The target is an ABATE domain-containing protein from the Terrabacteria group, and the sequence shown may be just one domain of it. Its site is an arginine-rich helical stretch near the C-terminus, together with neighbouring loops.

Target sequence: MAHTRPPQTPRDPRPPTPRAAQAAGFMLGGEPLALDLADTLVTVTDPPTDLLADATQVRRFWELQAARLPAGAARPSPAATRTLRDAIRAVLDAHLEHQRPPPTALAEINAAASTATTSPRLTFVGGEFCQAEDWHTTDAASVAVAAAARSAIEVLTSDDATRLRRCANPMCSMLFVADTPSRQWCTPNICGNRARVARHYRRSRTRAESSTP

Starting minibinder, 94 residues: GGPEAYLNSLSPGERERFFAKGLVALREAPVDDEDESDESFLLRVFLRFLKSQGVDISGSAAAFNYVYMRFAKFMADFDKEHPELFHNPAEYLQ

In silico complex, binder last:
Amino acid sequence: MAHTRPPQTPRDPRPPTPRAAQAAGFMLGGEPLALDLADTLVTVTDPPTDLLADATQVRRFWELQAARLPAGAARPSPAATRTLRDAIRAVLDAHLEHQRPPPTALAEINAAASTATTSPRLTFVGGEFCQAEDWHTTDAASVAVAAAARSAIEVLTSDDATRLRRCANPMCSMLFVADTPSRQWCTPNICGNRARVARHYRRSRTRAESSTP
Amino acid sequence: GGPEAYLNSLSPGERERFFAKGLVALREAPVDDEDESDESFLLRVFLRFLKSQGVDISGSAAAFNYVYMRFAKFMADFDKEHPELFHNPAEYLQ
Repeated sequence: MAHTRPPQTPRDPRPPTPRAAQAAGFMLGGEPLALDLADTLVTVTDPPTDLLADATQVRRFWELQAARLPAGAARPSPAATRTLRDAIRAVLDAHLEHQRPPPTALAEINAAASTATTSPRLTFVGGEFCQAEDWHTTDAASVAVAAAARSAIEVLTSDDATRLRRCANPMCSMLFVADTPSRQWCTPNICGNRARVARHYRRSRTRAESSTP
Repeated sequence: GGPEAYLNSLSPGERERFFAKGLVALREAPVDDEDESDESFLLRVFLRFLKSQGVDISGSAAAFNYVYMRFAKFMADFDKEHPELFHNPAEYLQ
């Protein structure tokens, strides 16, 4: 269970906004870190389109997520980022398909989570006791990788797992945690509006093909 | 005059930019009423888009449908060719 504390420094722990994520070249943002990472692979194409294909895209991803990471976390390598992303996606997909997760994906997530450890720290700020989290690592790049792996573990071991969804638009492969039972689109004004156009077009084409001049 | 003549006056590159702007407009359209029919929603959103581009919409329903059907095909093709831009088609215009 994640602990919430009042902010005492100007660093904003909030996830990125969907608008900021989309401006940085990603489809969705503002989900748990593990899902934002998994959603960098667009699986509706064959082969899948990788939004982390080069170092610039990897840099943009981690810059976008920086407010959720401890101060001083260094950017992981592109290879480490993609390896963890693929493992997280595989386990999330298995969960959604009611299948056993691949053992190699579980091992990768657990290995990533273990590369940096934490201990709680008690603070007293603004007249309140607060819990902080101290990170322990010999490699500053391990913190971001471990944080993303922990996010995956938390999603899959909490009530969020029961609310994990695929976007209902067949041209979209985004995963999200539904905040209401009826939410079927990752973004209603994008995926919902596009579905309306696609349905209307199919009906209109069918009528036009039936109406011979 | 009218939407059909406007579309036909555009070069292929200008047409692509025009329809990409249509995708941006579709993305920005608010979802105000879940019970609104697809036809009513699309008429409202696409007419507003045409007006924003300076297209004279006082013409026939057939001219509107001509442009709309080509927009819908563009969207289907765009989504297959540029899956990474599905959520942010504005990047295509940069």

Every structure and effect here is computed, and none rests on a binding measurement. Mutations are always in the binder, and the residues they contact are always the target's.

Trial 1 changes lysine 73 to arginine and aspartate 79 to leucine, both in helix 4. Lys73 grazes Tyr201, and Asp79 forms a salt bridge with Arg194. Predicted binding is much weaker than for the starting design, and no reliable pose emerges. Leucine cannot pair with arginine, a plausible cause, though either mutation could contribute.

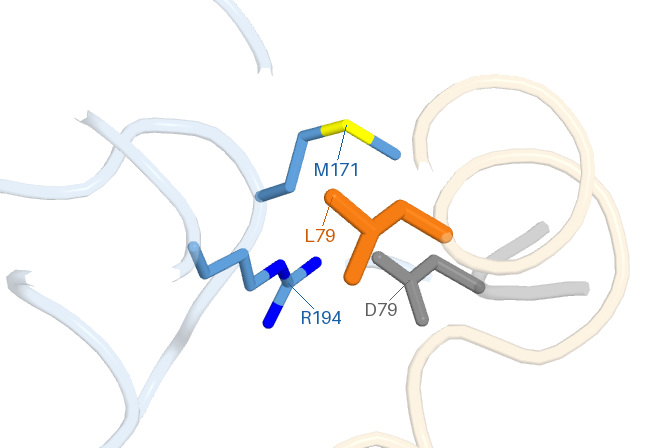
Aspartate 79 to leucine near target Met171 and Arg194, with the old side chain gray, the new one orange and target residues blue. Throughout, dashed lines are the polar contacts of just the one model drawn; some don't hold up in repeat predictions, and the text doesn't count them.

Trial 2 mutates phenylalanine 86 to leucine. This loop residue rests against Met171, Ile190, Cys191 and Arg194, and its backbone hydrogen-bonds to Arg194. Predicted affinity rises, making this the running best. Leu86 contacts Cys172, Cys191 and Arg194, while binder Pro83 and Glu84 reach Val44 and Thr49. The smaller side chain may let the loop settle closer.

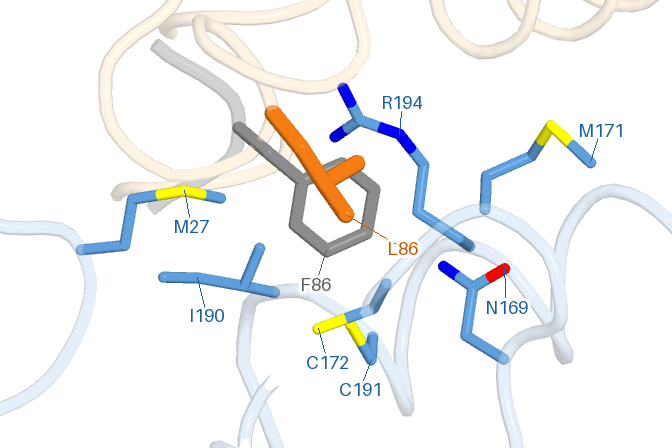
Phenylalanine 86 to leucine among target Met171, Cys172, Ile190, Cys191 and Arg194.

Trial 3 takes aspartate 79 to glutamate. The aspartate now lies against Met171 as well as pairing with Arg194. The predicted effect is strongly negative. Glu79 keeps these contacts, but binder Leu86 loses Cys172 and Cys191, so in this setting the extra length may displace the neighbouring loop.

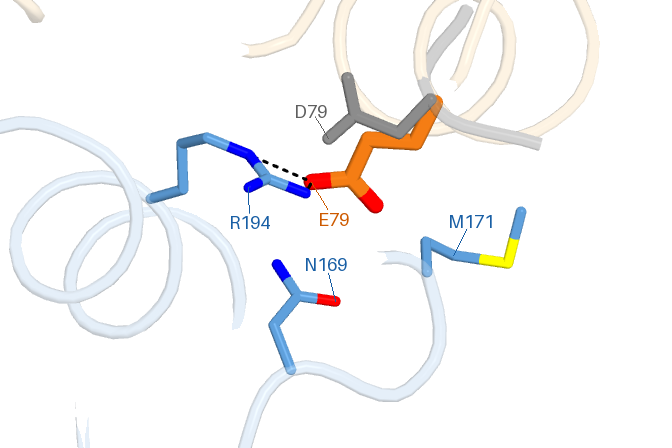
Aspartate 79 to glutamate beside target Asn169, Met171 and Arg194.

Trial 4 combines valine 31 to glutamate, glutamate 39 to leucine and phenylalanine 78 to methionine. Val31, in a loop, touches Asn189; Glu39, in helix 3, touches His200; and Phe78, in helix 4, brushes Arg194. Predicted affinity falls steeply, with no dependable placement of the binder. The three effects cannot be separated.

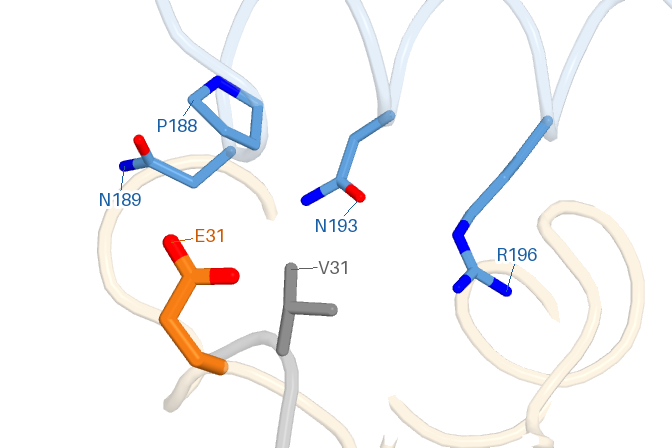
Valine 31 to glutamate, overlaid on the earlier pose, near target Pro188 and Asn189.

Trial 5 changes phenylalanine 41 to methionine in helix 3, where the ring lies against Asn193 and Arg196. The mutation is predicted to be highly deleterious. Met41 has the same partners, so the contacts do not explain this. A flat, rigid ring may support Arg196 or the binder's core better than a flexible chain.

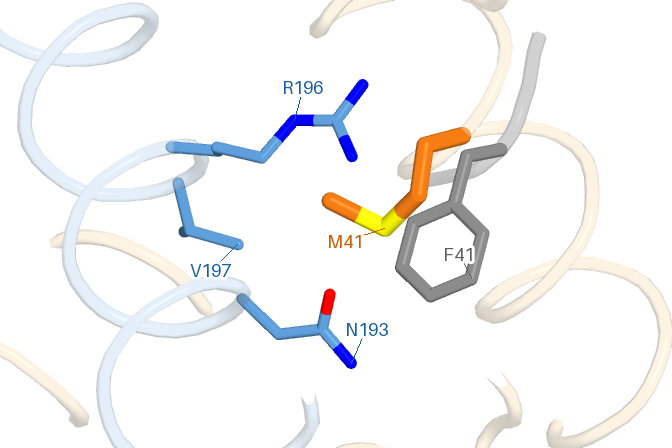
Phenylalanine 41 to methionine against target Asn193 and Arg196.

Trial 6 makes glutamate 36 to arginine, glutamate 39 to isoleucine and histidine 87 to tyrosine. Glu36, in a loop, skims Arg196; Glu39 meets His200; and loop residue His87 sits against Met27, Cys186 and Ile190. Predicted binding is far weaker, and the pose is uncertain. Losing acidic groups near an arginine-rich helix may hurt, as may the larger tyrosine.

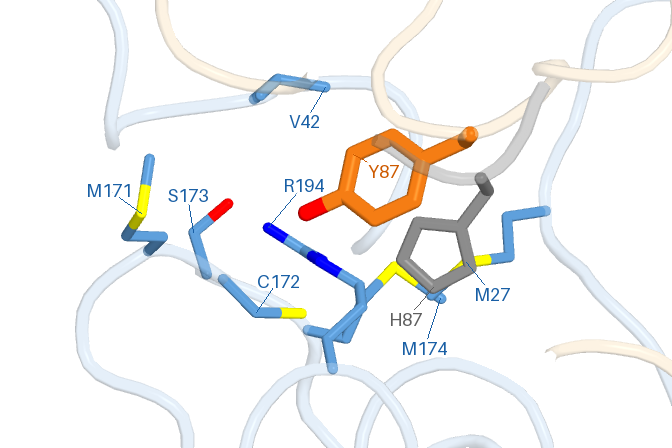
Histidine 87 to tyrosine near target Met27, Val42, Cys172 and Met174.

Trial 7 pairs arginine 27 to aspartate with aspartate 79 to glutamate. Arg27, in helix 2, touches Ile190 and hydrogen-bonds to Gln22 and, through its backbone, Asn189; Asp79 meets Met171 and Arg194. The pair is predicted to be roughly neutral, and the running best stands. Both new residues form salt bridges with Arg194. Since Glu79 alone was costly in trial 3, Asp27 appears to compensate.

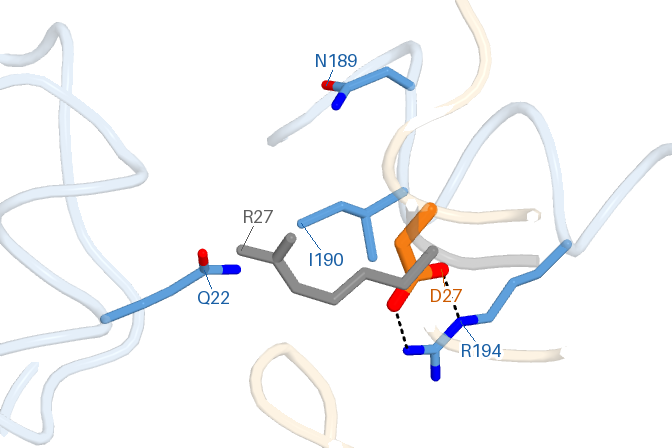
Arginine 27 to aspartate near target Gln22, Asn189, Ile190 and Arg194.

Trial 8 tests leucine 42 to glutamate and aspartate 79 to phenylalanine. Leu42, in helix 3, covers Val197 and His200, while Asp79 pairs with Arg194. Predicted affinity falls sharply, leaving no trustworthy pose. Either placing a charge against Val197 or removing the salt bridge could be responsible.

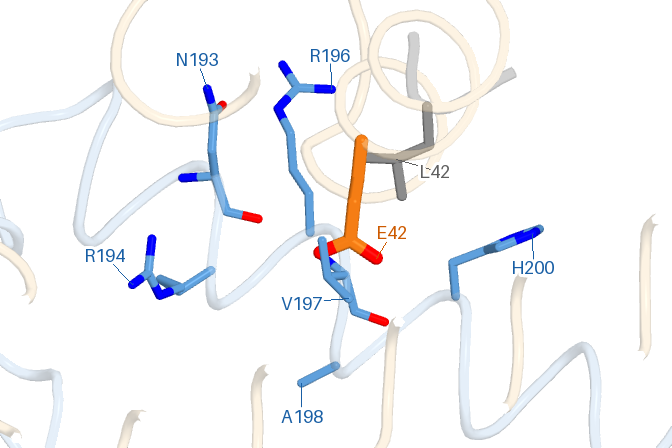
Leucine 42 to glutamate, overlaid on the earlier pose, by target Val197 and His200.

Trial 9 brings leucine 47 to arginine and methionine 75 to isoleucine. Leu47, in helix 3, has no lasting target contact; Met75, in helix 4, spans Arg194 and Val197. The predicted effect is large and negative. Ile75 reaches only Val197, which binder Leu26 and Tyr68 both lose. The branched side chain may fit poorly, or Arg47, still off the interface, may disturb the fold.

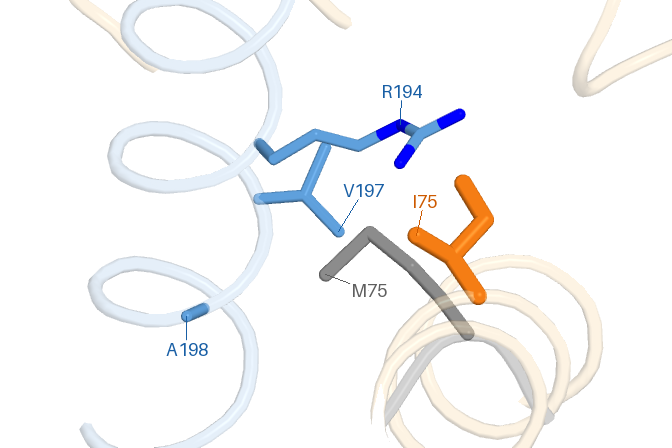
Methionine 75 to isoleucine beside target Arg194, Val197 and Ala198.

Trial 10 introduces alanine 61 to valine and glutamate 84 to methionine. Ala61, in helix 4, makes no persistent contact, and loop residue Glu84 touches Thr49. Predicted binding is stronger, and both mutations join the running best. Met84 spreads across Val42, Thr49 and Leu51, a largely nonpolar patch that should suit it. Val61 stays off the target, though an indirect contribution remains possible.

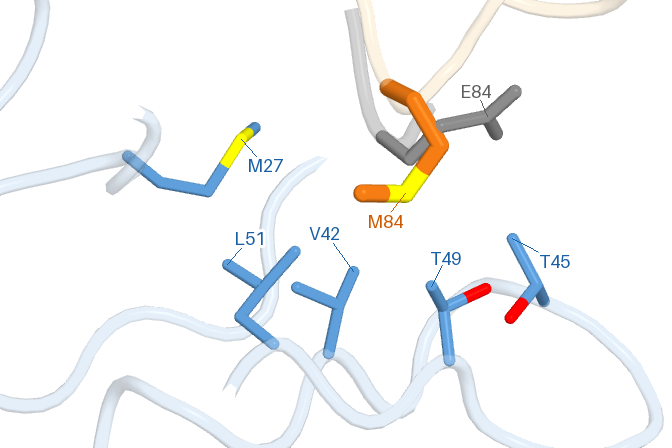
Glutamate 84 to methionine among target Val42, Thr49 and Leu51.

Trial 11 applies arginine 27 to aspartate and methionine 84 to glutamate. Arg27 bonds to Gln22 but sits near the like-charged Arg19, and Met84 covers the Val42 patch. Predicted affinity falls. Asp27 again pairs with Arg194, while Glu84 retains only Thr49, so the lost nonpolar contact probably outweighs any electrostatic gain.

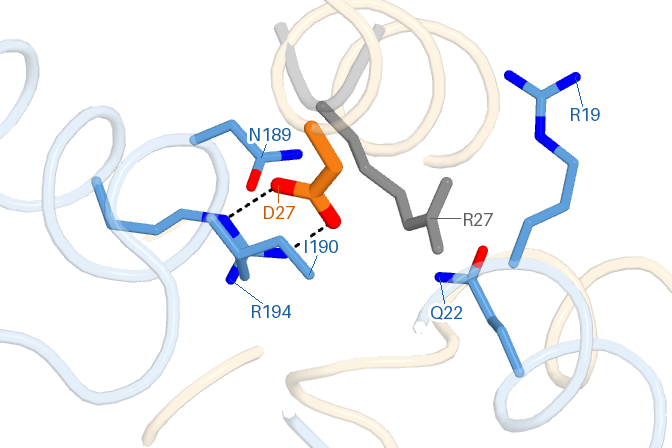
Arginine 27 to aspartate near target Arg19, Gln22 and Arg194.

Trial 12 joins aspartate 79 to glutamate with methionine 84 to glutamate. Asp79 contacts Met171 and Arg194; Met84 contacts Val42, Thr49 and Leu51. Together they are predicted to be severely deleterious. Glu79 keeps the salt bridge but leaves Met171, and Glu84 only grazes Leu51. As in trial 3, binder Leu86 loses Cys172, again suggesting a displaced loop.

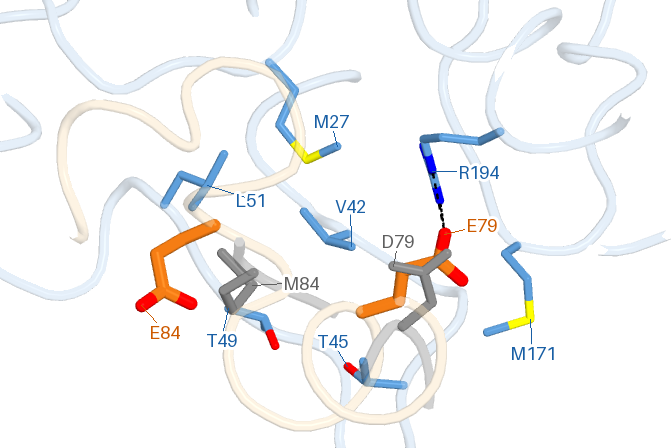
Methionine 84 to glutamate and aspartate 79 to glutamate, with target Val42, Leu51, Met171 and Arg194.

Trial 13 combines glutamate 28 to lysine, alanine 72 to glutamine and lysine 73 to arginine. Glu28, in helix 2, pairs with Arg19; Ala72, in helix 4, sits against Tyr201, which Lys73 brushes. Predicted binding is much weaker, without a credible pose. Charge reversal beside Arg19 and crowding at Tyr201 are both possible causes.

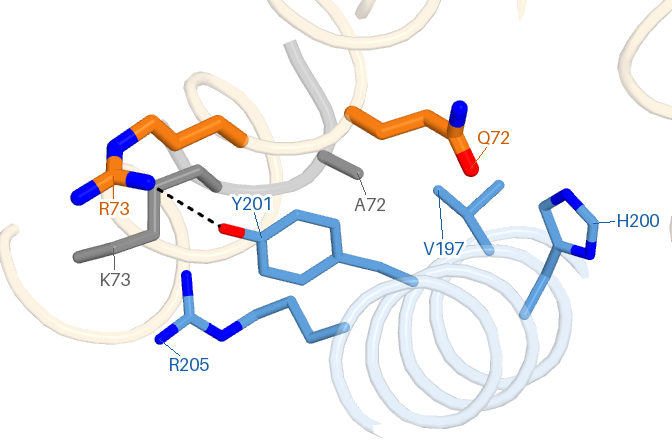
Alanine 72 to glutamine and lysine 73 to arginine near target His200, Tyr201 and Arg205.

Trial 14 makes valine 31 to leucine, tyrosine 68 to arginine and methionine 75 to leucine. Val31 touches Pro188; Tyr68, in helix 4, lies on Val197 and His200 and hydrogen-bonds to the Val197 backbone; Met75 spans Arg194 and Val197. Predicted affinity falls a long way. Leu31 shifts to Asn189, Arg68 makes only a hydrogen bond to His200, and Leu75 loses Arg194. Thinner packing along the target helix is the likely cost.

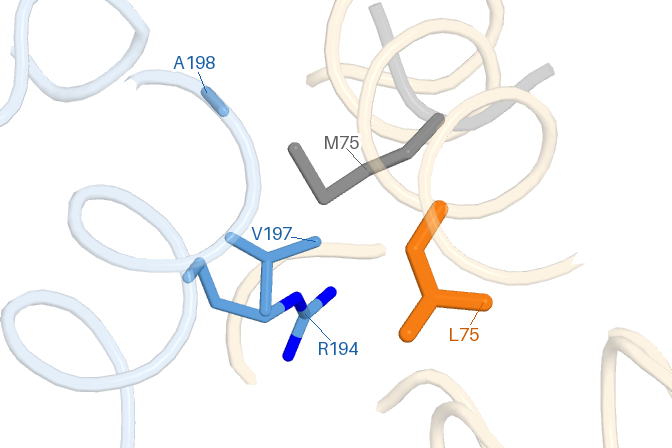
Methionine 75 to leucine beside target Arg194, Val197 and Ala198.

Trial 15 tests tyrosine 6 to phenylalanine, arginine 27 to aspartate and aspartate 79 to glutamate. Tyr6, in helix 1, has no stable target contact; Arg27 lies near Arg19 and bonds to Gln22; Asp79 meets Met171 and Arg194. The set is predicted to be beneficial and becomes the running best. Asp27 and Glu79 both pair with Arg194, Glu79 hydrogen-bonds to Asn169, and the repulsion from Arg19 is gone. The same pair was about neutral in trial 7, so the difference may come from Phe6, which remains off the interface, or from the inherited Val61 and Met84.

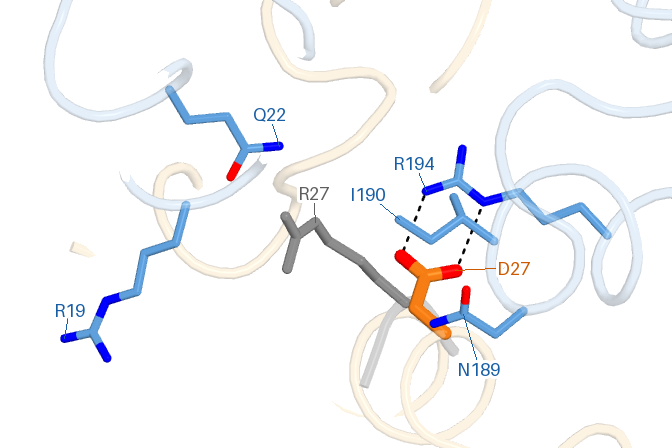
Arginine 27 to aspartate among target Arg19, Asn189, Ile190 and Arg194.

Trial 16 changes alanine 72 to leucine and leucine 86 to methionine. Ala72 touches Tyr201; Leu86 touches Met171 and Cys172, with a backbone hydrogen bond to Arg194. The predicted effect is strongly negative. Met86 preserves those contacts and Leu72 adds His200, but binder Leu26 loses Arg194 and Val197, and binder Ala29 loses Asn193. Extra bulk at position 72 may lever the binder away, though it is not tested alone.

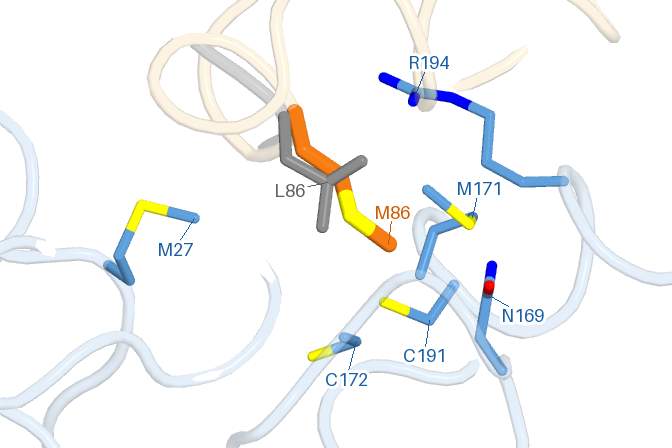
Leucine 86 to methionine near target Met171, Cys172 and Arg194.

Trial 17 mutates aspartate 38 to lysine. This helix 3 residue forms salt bridges with Arg196, Arg199 and Arg203. Predicted binding is far weaker, and no convincing pose remains. Lysine presumably turns attraction to this arginine cluster into repulsion.

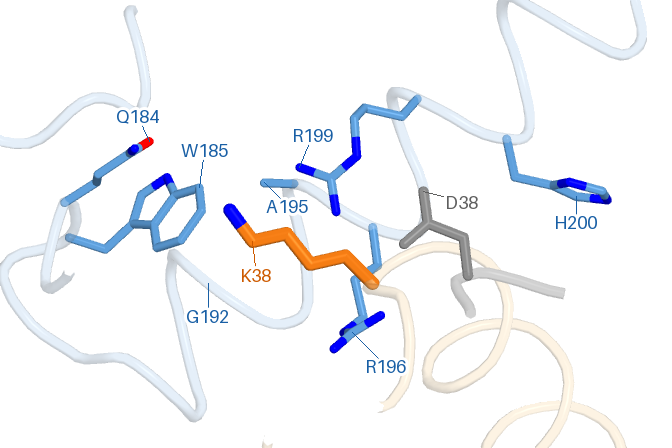
Aspartate 38 to lysine, overlaid on the earlier pose, near target Arg196, Arg199 and His200.

The best design overall comes from trial 15 and carries Phe6, Asp27, Val61, Glu79, Met84 and Leu86. Its predicted binding is much stronger than that of the start, and its interface is modelled with confidence.

Final sequence: GGPEAFLNSLSPGERERFFAKGLVALDEAPVDDEDESDESFLLRVFLRFLKSQGVDISGSVAAFNYVYMRFAKFMADFEKEHPMLLHNPAEYLQ

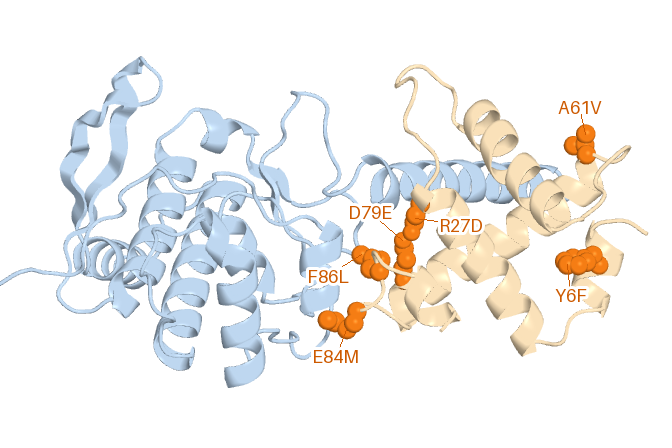
The final complex, with the target pale blue, the binder pale orange and side chains that differ from the start as orange spheres.

The predictions favor a binder that meets this target's arginines with acidic side chains: Asp38 at Arg196, Arg199 and Arg203, and Asp27 with Glu79 at Arg194. Glu79 is tolerated only alongside Asp27. Along the target helix, they favor aromatic Phe41 against Asn193 and Arg196, and Leu26, Leu42, Tyr68 and Met75 around Val197, with a small Ala72 facing Tyr201. In the binder's C-terminal loop, they favor Met84 on the target's Val42 and Leu51, and leucine over phenylalanine at position 86.

The clearest things to avoid are a positive charge at binder position 38 and methionine in place of the ring at 41. Nonpolar residues at 79, charges at 42, 68 or 84, larger residues at 72 and branched ones at 75 also look unfavorable, although that evidence comes only from combined mutations.